Target, an ArsR DNA-binding transcription regulator from Corynebacterium: MTSRDAHAQDDQVHGHGSAQDAPAQLCALSDDWSETFRLLGDPTRLRLLTLLHYEGPGTLSMSELADRAGVKTATASAALRLLTTAGIVTATRDGRMMRYALTDERVHRLLHHLGGTHAH

Starting binder, a nanobody (VHH): QVQLQESGGGLVQPGGSLRLSCAASGFTSNIVYQSWVRQAPGEGREWVSSIFARSGSTYYADSVKGRFTIARDNVKNTLYLLMDSLKSDDTAVYYCARYSKTASGQIEAYWGQGTQVTVSS

Folding the sequences together gives this model.
């Protein structure tokens, strides 16, 4: 989920302890954000994420997302699968339907700061 | 066996208060994110509030800002929704959701059965 820690799982994420560690931590952070921005850089994926942010977790099915995003169901499905594999989105089963949530905190915060709002 | 159990719903007059609880049991995975979602009869699901476990950051739908507070008690492994200044539009079944990271690094979603809140004079 949080890719902030992925580079550091062997270790050395502790920049607040020393100024000399900051450049390495900044490079690791940059690498994490580079991958995240690559995933967000697709218009369909970004539109779906914006809808999930606006509507909130667990409110929209895949077909509802596709309809609101103005794309075919197959296109939305492929995009949501990619985002789910990346850990940015989480799918849950609601009876015979799948519903989706934006569960990556960094992406959630980014969309919130870009002027995205939640419904109502 | 994992379980989420909502409680604390009931009938209340407009202007009243309720505290919903969502007790979690059987989880061995780490919490990433928790949320409250409500559904009124004949309506779609409406997101209410969320909390990210690591940062503690909270988010609210505009319709409930200033009236509702989401909070988590890590010792009791329980999520709360404190509802003040309740209005008839708040009448709904309230569901809690828990998103937890498994050992494989995947996030799984779990939902409770819901608790009814009815705001009526």
């Amino acid at each position: 989920m949080t890719s902030r820690d992925a580079h550091a799982q062997d270790d050395q994420v502790h920049g607040h302890g020393s100024a000399q560690d900051a450049p390495a931590q900044l490079c690791a952070l940059s690498d994490d954000w580079s991958e995240t921005f690559r995933l967000l850089g697709d218009p369909t994926r970004l539109r779906l994420l914006t809808l999930l942010h606006y509507e909130g977790p667990g409110t929209l099915s895949m077909s509802e997302l596709a309809d609101r995003a103005g794309v075919k169901t197959a296109t939305a499905s492929a995009a949501l699968r990619l985002l789910t594999t990346a850990g940015i989105v989480t799918a849950t089963r609601d009876g015979r339907m799948m519903r989706y949530a934006l569960t990556d905190e960094r992406v959630h915060r980014l969309l919130h700061h870009l002027g995205g709002t939640h419904a109502h | 066996q994992v379980q989420l159990q909502e409680s604390g719903g009931g009938l209340v007059q407009p202007g009243g208060s309720l505290r919903l609880s969502c007790a979690a049991s059987g989880f061995t995975s780490n919490i990433v994110y928790q949320s409250w979602v409500r559904q009124a009869p004949g309506e779609g699901r409406e997101w209410v509030s969320s909390i990210f476990a690591r940062s503690g950051s909270t988010y609210y739908a505009d319709s409930v800002k200033g009236r509702f507070t989401i909070a988590r008690d890590n010792v009791k492994n329980t999520l709360y929704l404190l509802m003040d200044s309740l209005k008839s539009d708040d009448t709904a079944v309230y569901y809690c959701a828990r998103y937890s990271k498994t050992a494989s690094g995947q996030i799984e979603a779990y939902w409770g059965q819901g608790t009814q809140v009815t705001v009526s004079s």

The site spans the target's G56–T59 loop, strand residues including T90, T92 and A101, the T103–D104 loop, helical E105, H108 and H112, and the H118–H120 tail. Numbering is sequential along each chain and follows no antibody scheme. All structures and outcomes are computed, with no experiment behind them. Each mutant is compared with the parent sequence, meaning the best design so far.

## Y33S/Y59H/E108T

Predicted affinity is far lower for Y33S/Y59H/E108T. In the parent sequence, CDR1 Y33 rests on target P57 and T103, CDR2 Y59 lies against target H108 and H112, and CDR3 E108 has no lasting contact. The mutant cannot be placed reliably, perhaps because two packing side chains shrink together.

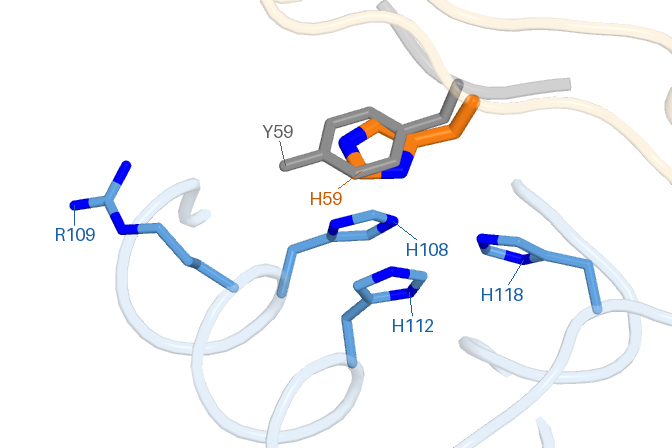
Y59H near target H108 and H112, with the old side chain gray, the new one orange and target residues blue. Each close-up shows one of several predicted models, with close polar atoms joined by dashes; only those that persist from model to model count as bonds in the text.

## F52W/I107V

F52W/I107V is predicted to strengthen binding and becomes the parent sequence. The larger CDR2 ring keeps target E105 and H108 and adds T103 and D104, while CDR3 residue 107 moves from target T90 to T103. Binder Y33 gains a hydrogen bond to the target L102 backbone, and binder Y99 trades T90 for P57. Tryptophan's broader surface plausibly helps, though neither replacement is tested alone.

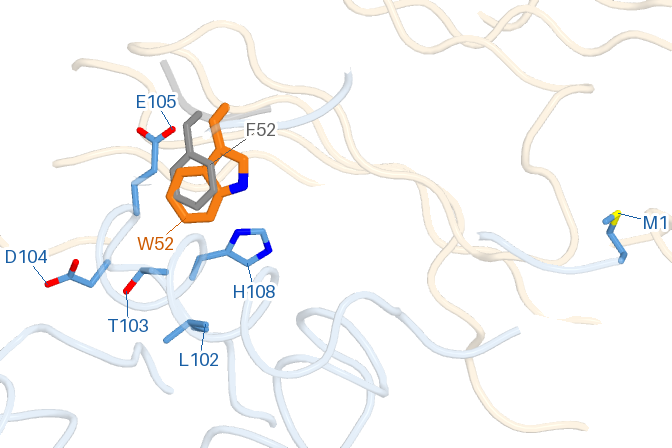
F52W beside target T103, D104, E105 and H108.

## Y33V/W52H/Y59A

Y33V/W52H/Y59A is far inferior by the score, and its binding position is uncertain. Three large aromatics that covered the target from P57 to H112 become smaller, and valine has no hydroxyl to offer the L102 backbone. Lost packing is a likely cause.

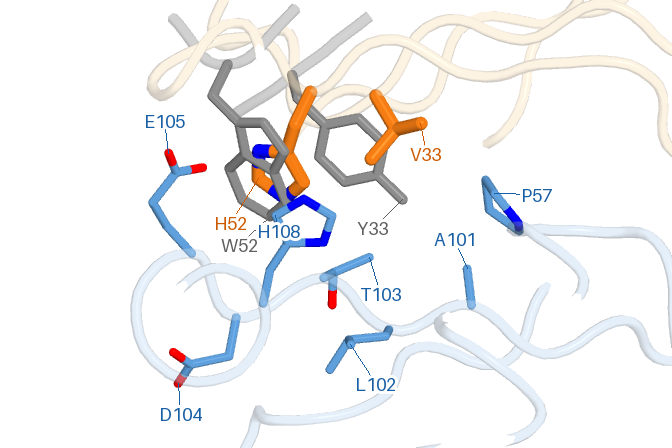
W52H and Y33V with target P57, T103, E105 and H108.

## S35A/W52L

S35A/W52L is computed to be strongly unfavorable. Binder S35 only grazed target P57, whereas W52 spread across T103–E105 and H108. That makes losing the flat indole the likelier problem, but there is no dependable complex to inspect.

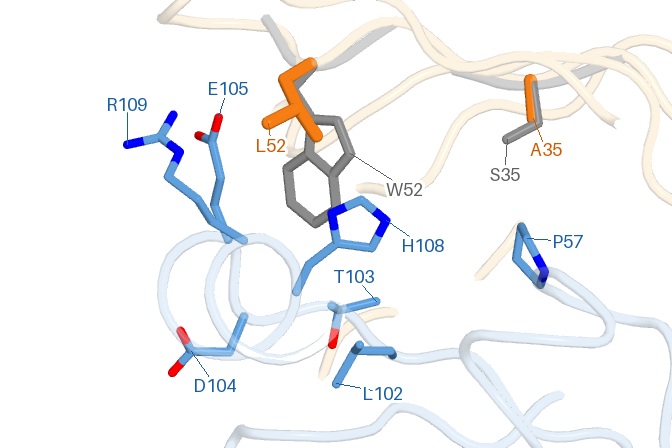
W52L and S35A overlaid on the parent pose, near target P57, E105 and H108.

## Y33I/W52S/A109V

With Y33I/W52S/A109V, predicted affinity is much lower. Two binder rings bordering target T103 disappear, and a branched side chain replaces the CDR3 methyl that sat on target T92. Lost surface or crowding could contribute; the mutant's placement is too uncertain to tell.

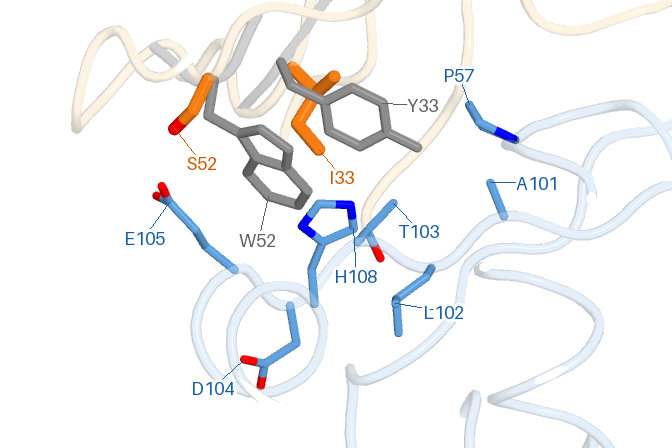
Y33I and W52S overlaid on the parent pose, near target P57, T103 and E105.

## Y59L/V107H

Y59L/V107H is predicted to weaken binding greatly, and no trustworthy arrangement emerges. Leucine removes the aromatic face against target H108 and H112, while histidine puts a polar ring where valine met target T103. Either could be responsible.

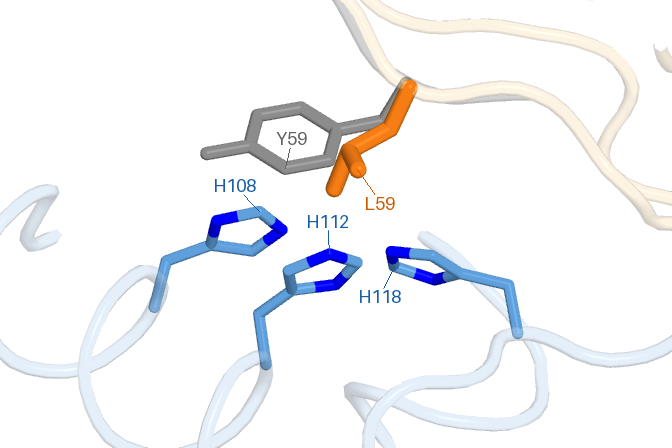
Y59L overlaid on the parent pose, with target H108, H112 and H118.

## Y59W/V107Y

By the score, Y59W/V107Y is inferior. Binder W59 still lies against target H108 and H112, and Y107 reaches T90 as well as T103. However, binder D62 and S63 both lose target H120, suggesting that the bulkier pair shifts how the nanobody meets the tail.

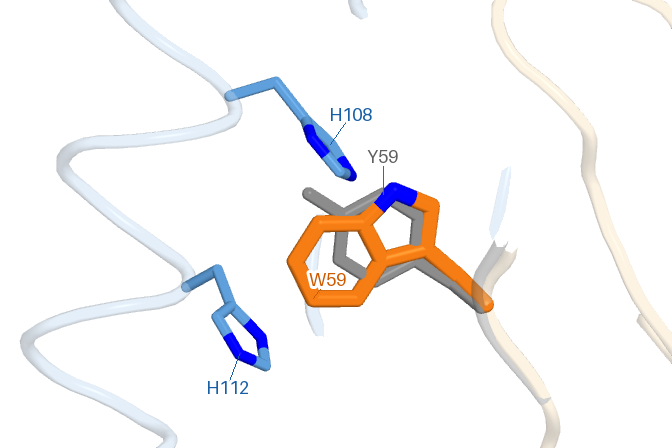
Y59W near target H108 and H112, with the old binder overlaid on the new pose.

## Y33L/W52L

Predicted affinity falls steeply for Y33L/W52L, which has no reliably modelled complex. Leucines keep both binder positions hydrophobic, but cannot reproduce Y33's hydrogen bond to target L102 and probably cover less of T103–E105. Their separate effects are unresolved here.

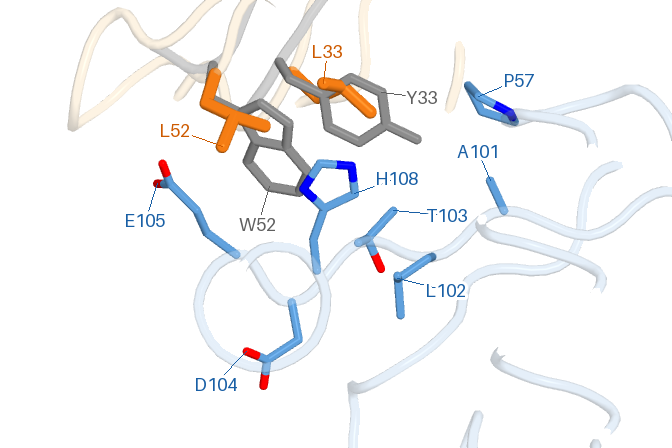
W52L and Y33L overlaid on the parent pose, near target P57, L102, T103 and E105.

## V32A/V107Y

V32A/V107Y is computed to be unfavorable. Binder residue 32 only brushes target T103 before and after, and Y107 keeps valine's contact there. Binder Y33 and Y99 gain packing against target L102 and T90 respectively, while S63 loses target H120. Added contacts need not mean a better fit.

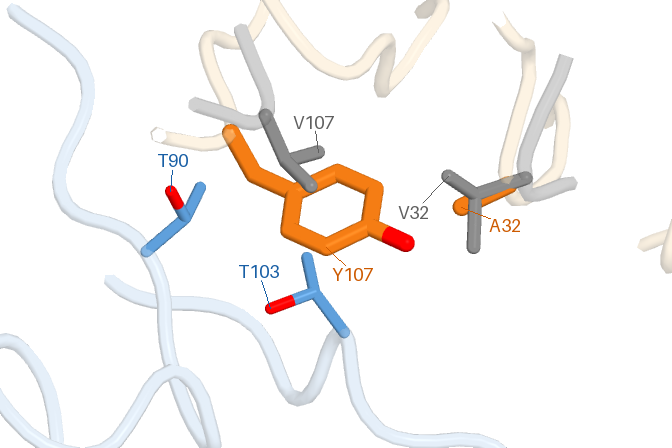
V107Y and V32A beside target T90 and T103.

## V32I/Y99H/V107T

V32I/Y99H/V107T has lower predicted affinity. Binder I32 stays marginal, and CDR3 H99 retains target P57, A101 and T103. T107 exchanges packing on target T103 for a hydrogen bond to T90, and binder S63 loses H120. More polar side chains may suit this patch of proline and methyl groups poorly.

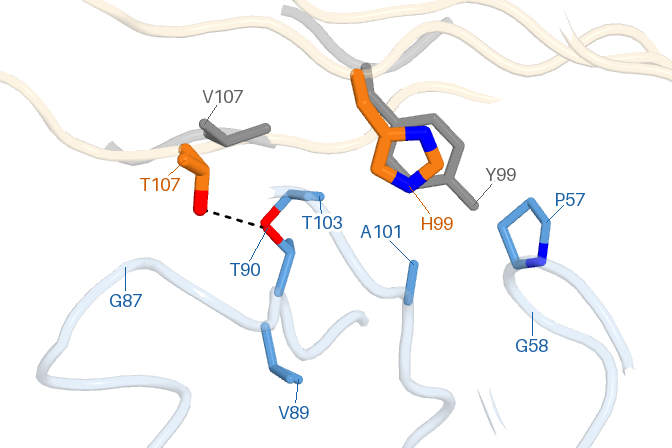
Y99H and V107T with target P57, T90, A101 and T103.

## S35T/V107A

S35T/V107A is predicted to weaken binding. With its extra methyl, binder T35 now sits firmly against target P57, but the shortened A107 meets T90 instead of T103. Reduced hydrophobic bulk at 107 may outweigh the new contact.

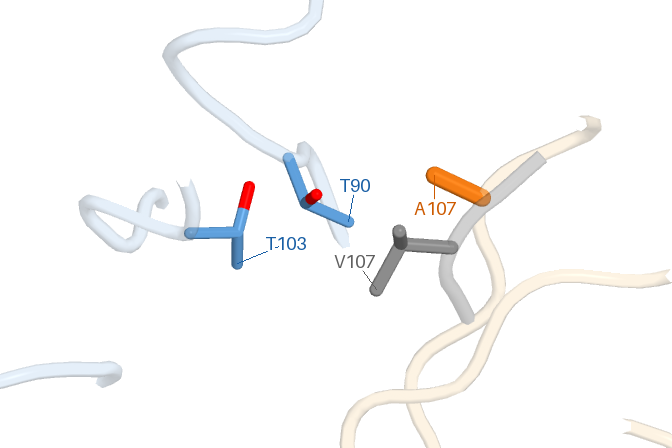
V107A beside target T90 and T103.

## S50T/Y99F

S50T/Y99F is superior by the score, and both replacements carry forward. Binder residue 50 still just skims target P57. F99 keeps P57 and A101 and swaps T103 for T90. New hydrogen bonds join the binder V107 backbone to target T90 and framework W111 to target T92, so closer seating on the strand may explain the gain.

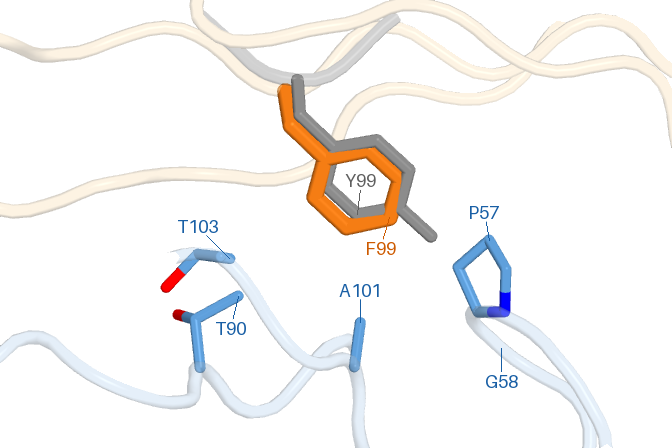
Y99F among target P57, T90, A101 and T103.

## T50S/W52F/V107T

Against the new parent sequence, T50S/W52F/V107T is computed to be unfavorable. Binder S50 makes no consistent contact, F52 gives up target T103 and D104, and Y33 loses its hydrogen bond to L102. T107 rests on target T90 without valine's backbone hydrogen bond or T103 contact. Thinner coverage around T103 is a reasonable explanation.

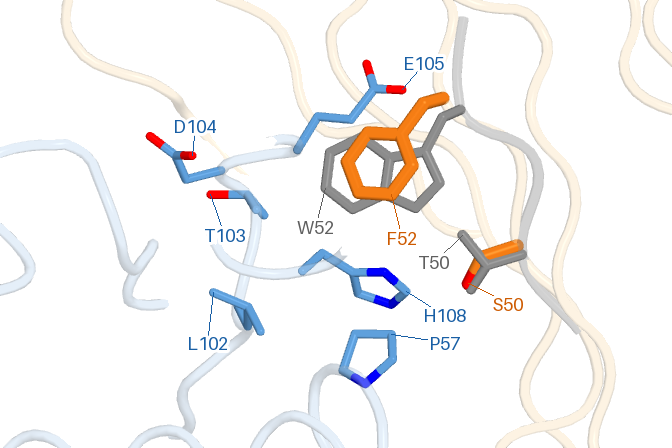
W52F and T50S with target P57, T103, D104 and E105.

## W52F/F99Y/V107T

For W52F/F99Y/V107T, predicted affinity is far lower. Binder residues 52 and 107 again leave target T103, although Y99 reaches it and framework R45 gains a hydrogen bond to the target G58 backbone. Binder W47 and Y59 also lose target H118, and D62 loses H120. This loosening at the tail may account for the larger drop.

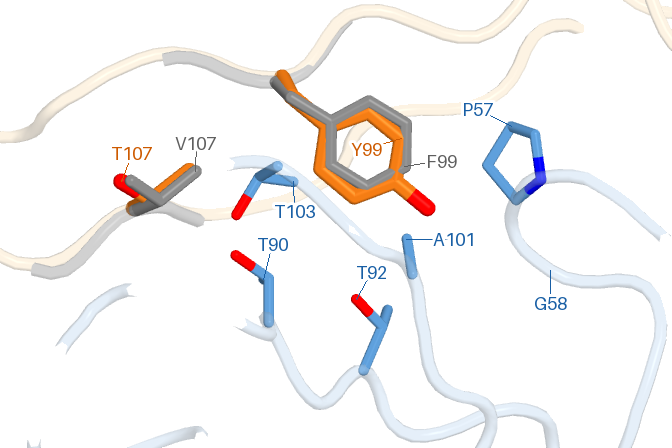
F99Y and V107T near target P57, T90, A101 and T103.

## Y33L/F99Y/V107I

Y33L/F99Y/V107I is computed to be favorable and is kept. Binder L33 holds target P57 and T103 without the L102 hydrogen bond. Y99 adds T103, and I107 spans T90 and T103 while losing the backbone bond to T90. Binder R45 also gains packing against target R99. Better nonpolar fit may compensate for the lost bonds. Leucine's acceptance here suggests that W52L drove the earlier Y33L/W52L result, though the backgrounds differ.

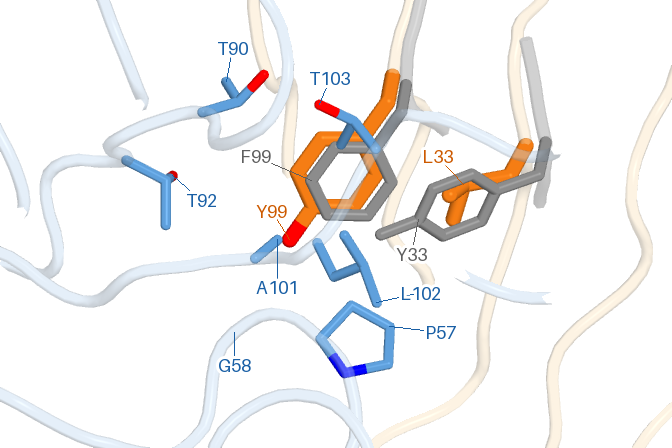
F99Y and Y33L with target P57, T90, L102 and T103.

## Best design and what the predictions favor

The best design overall: QVQLQESGGGLVQPGGSLRLSCAASGFTSNIVLQSWVRQAPGEGREWVSTIWARSGSTYYADSVKGRFTIARDNVKNTLYLLMDSLKSDDTAVYYCARYSKTASGQIEAYWGQGTQVTVSS

It differs from the start by Y33L/S50T/F52W and is far superior by the score, with moderate confidence in the predicted interface.

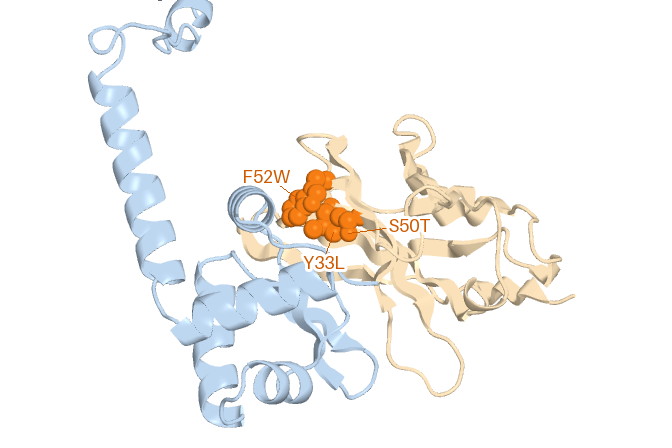
The final complex, with the target pale blue, the binder pale orange and side chains that differ from the start as orange spheres.

The predictions favor surrounding target T103 with close packing, although every mutant combines replacements and individual preferences are inferred. On the binder, that means tryptophan at 52, leucine or tyrosine at 33, tyrosine or phenylalanine at 99, and isoleucine or valine at 107. Y59 covers the target's histidines, and S55 hydrogen-bonds to target E105. The framework contributes too: W47 and W111 flank the target's P57 loop, R45 forms a salt bridge with target D94, and D62 holds the tail.

The predictions argue against shrinking binder W52, removing several aromatics at once, replacing Y59, putting tiny, polar or aromatic side chains at 107, and combinations that release target H118 or H120.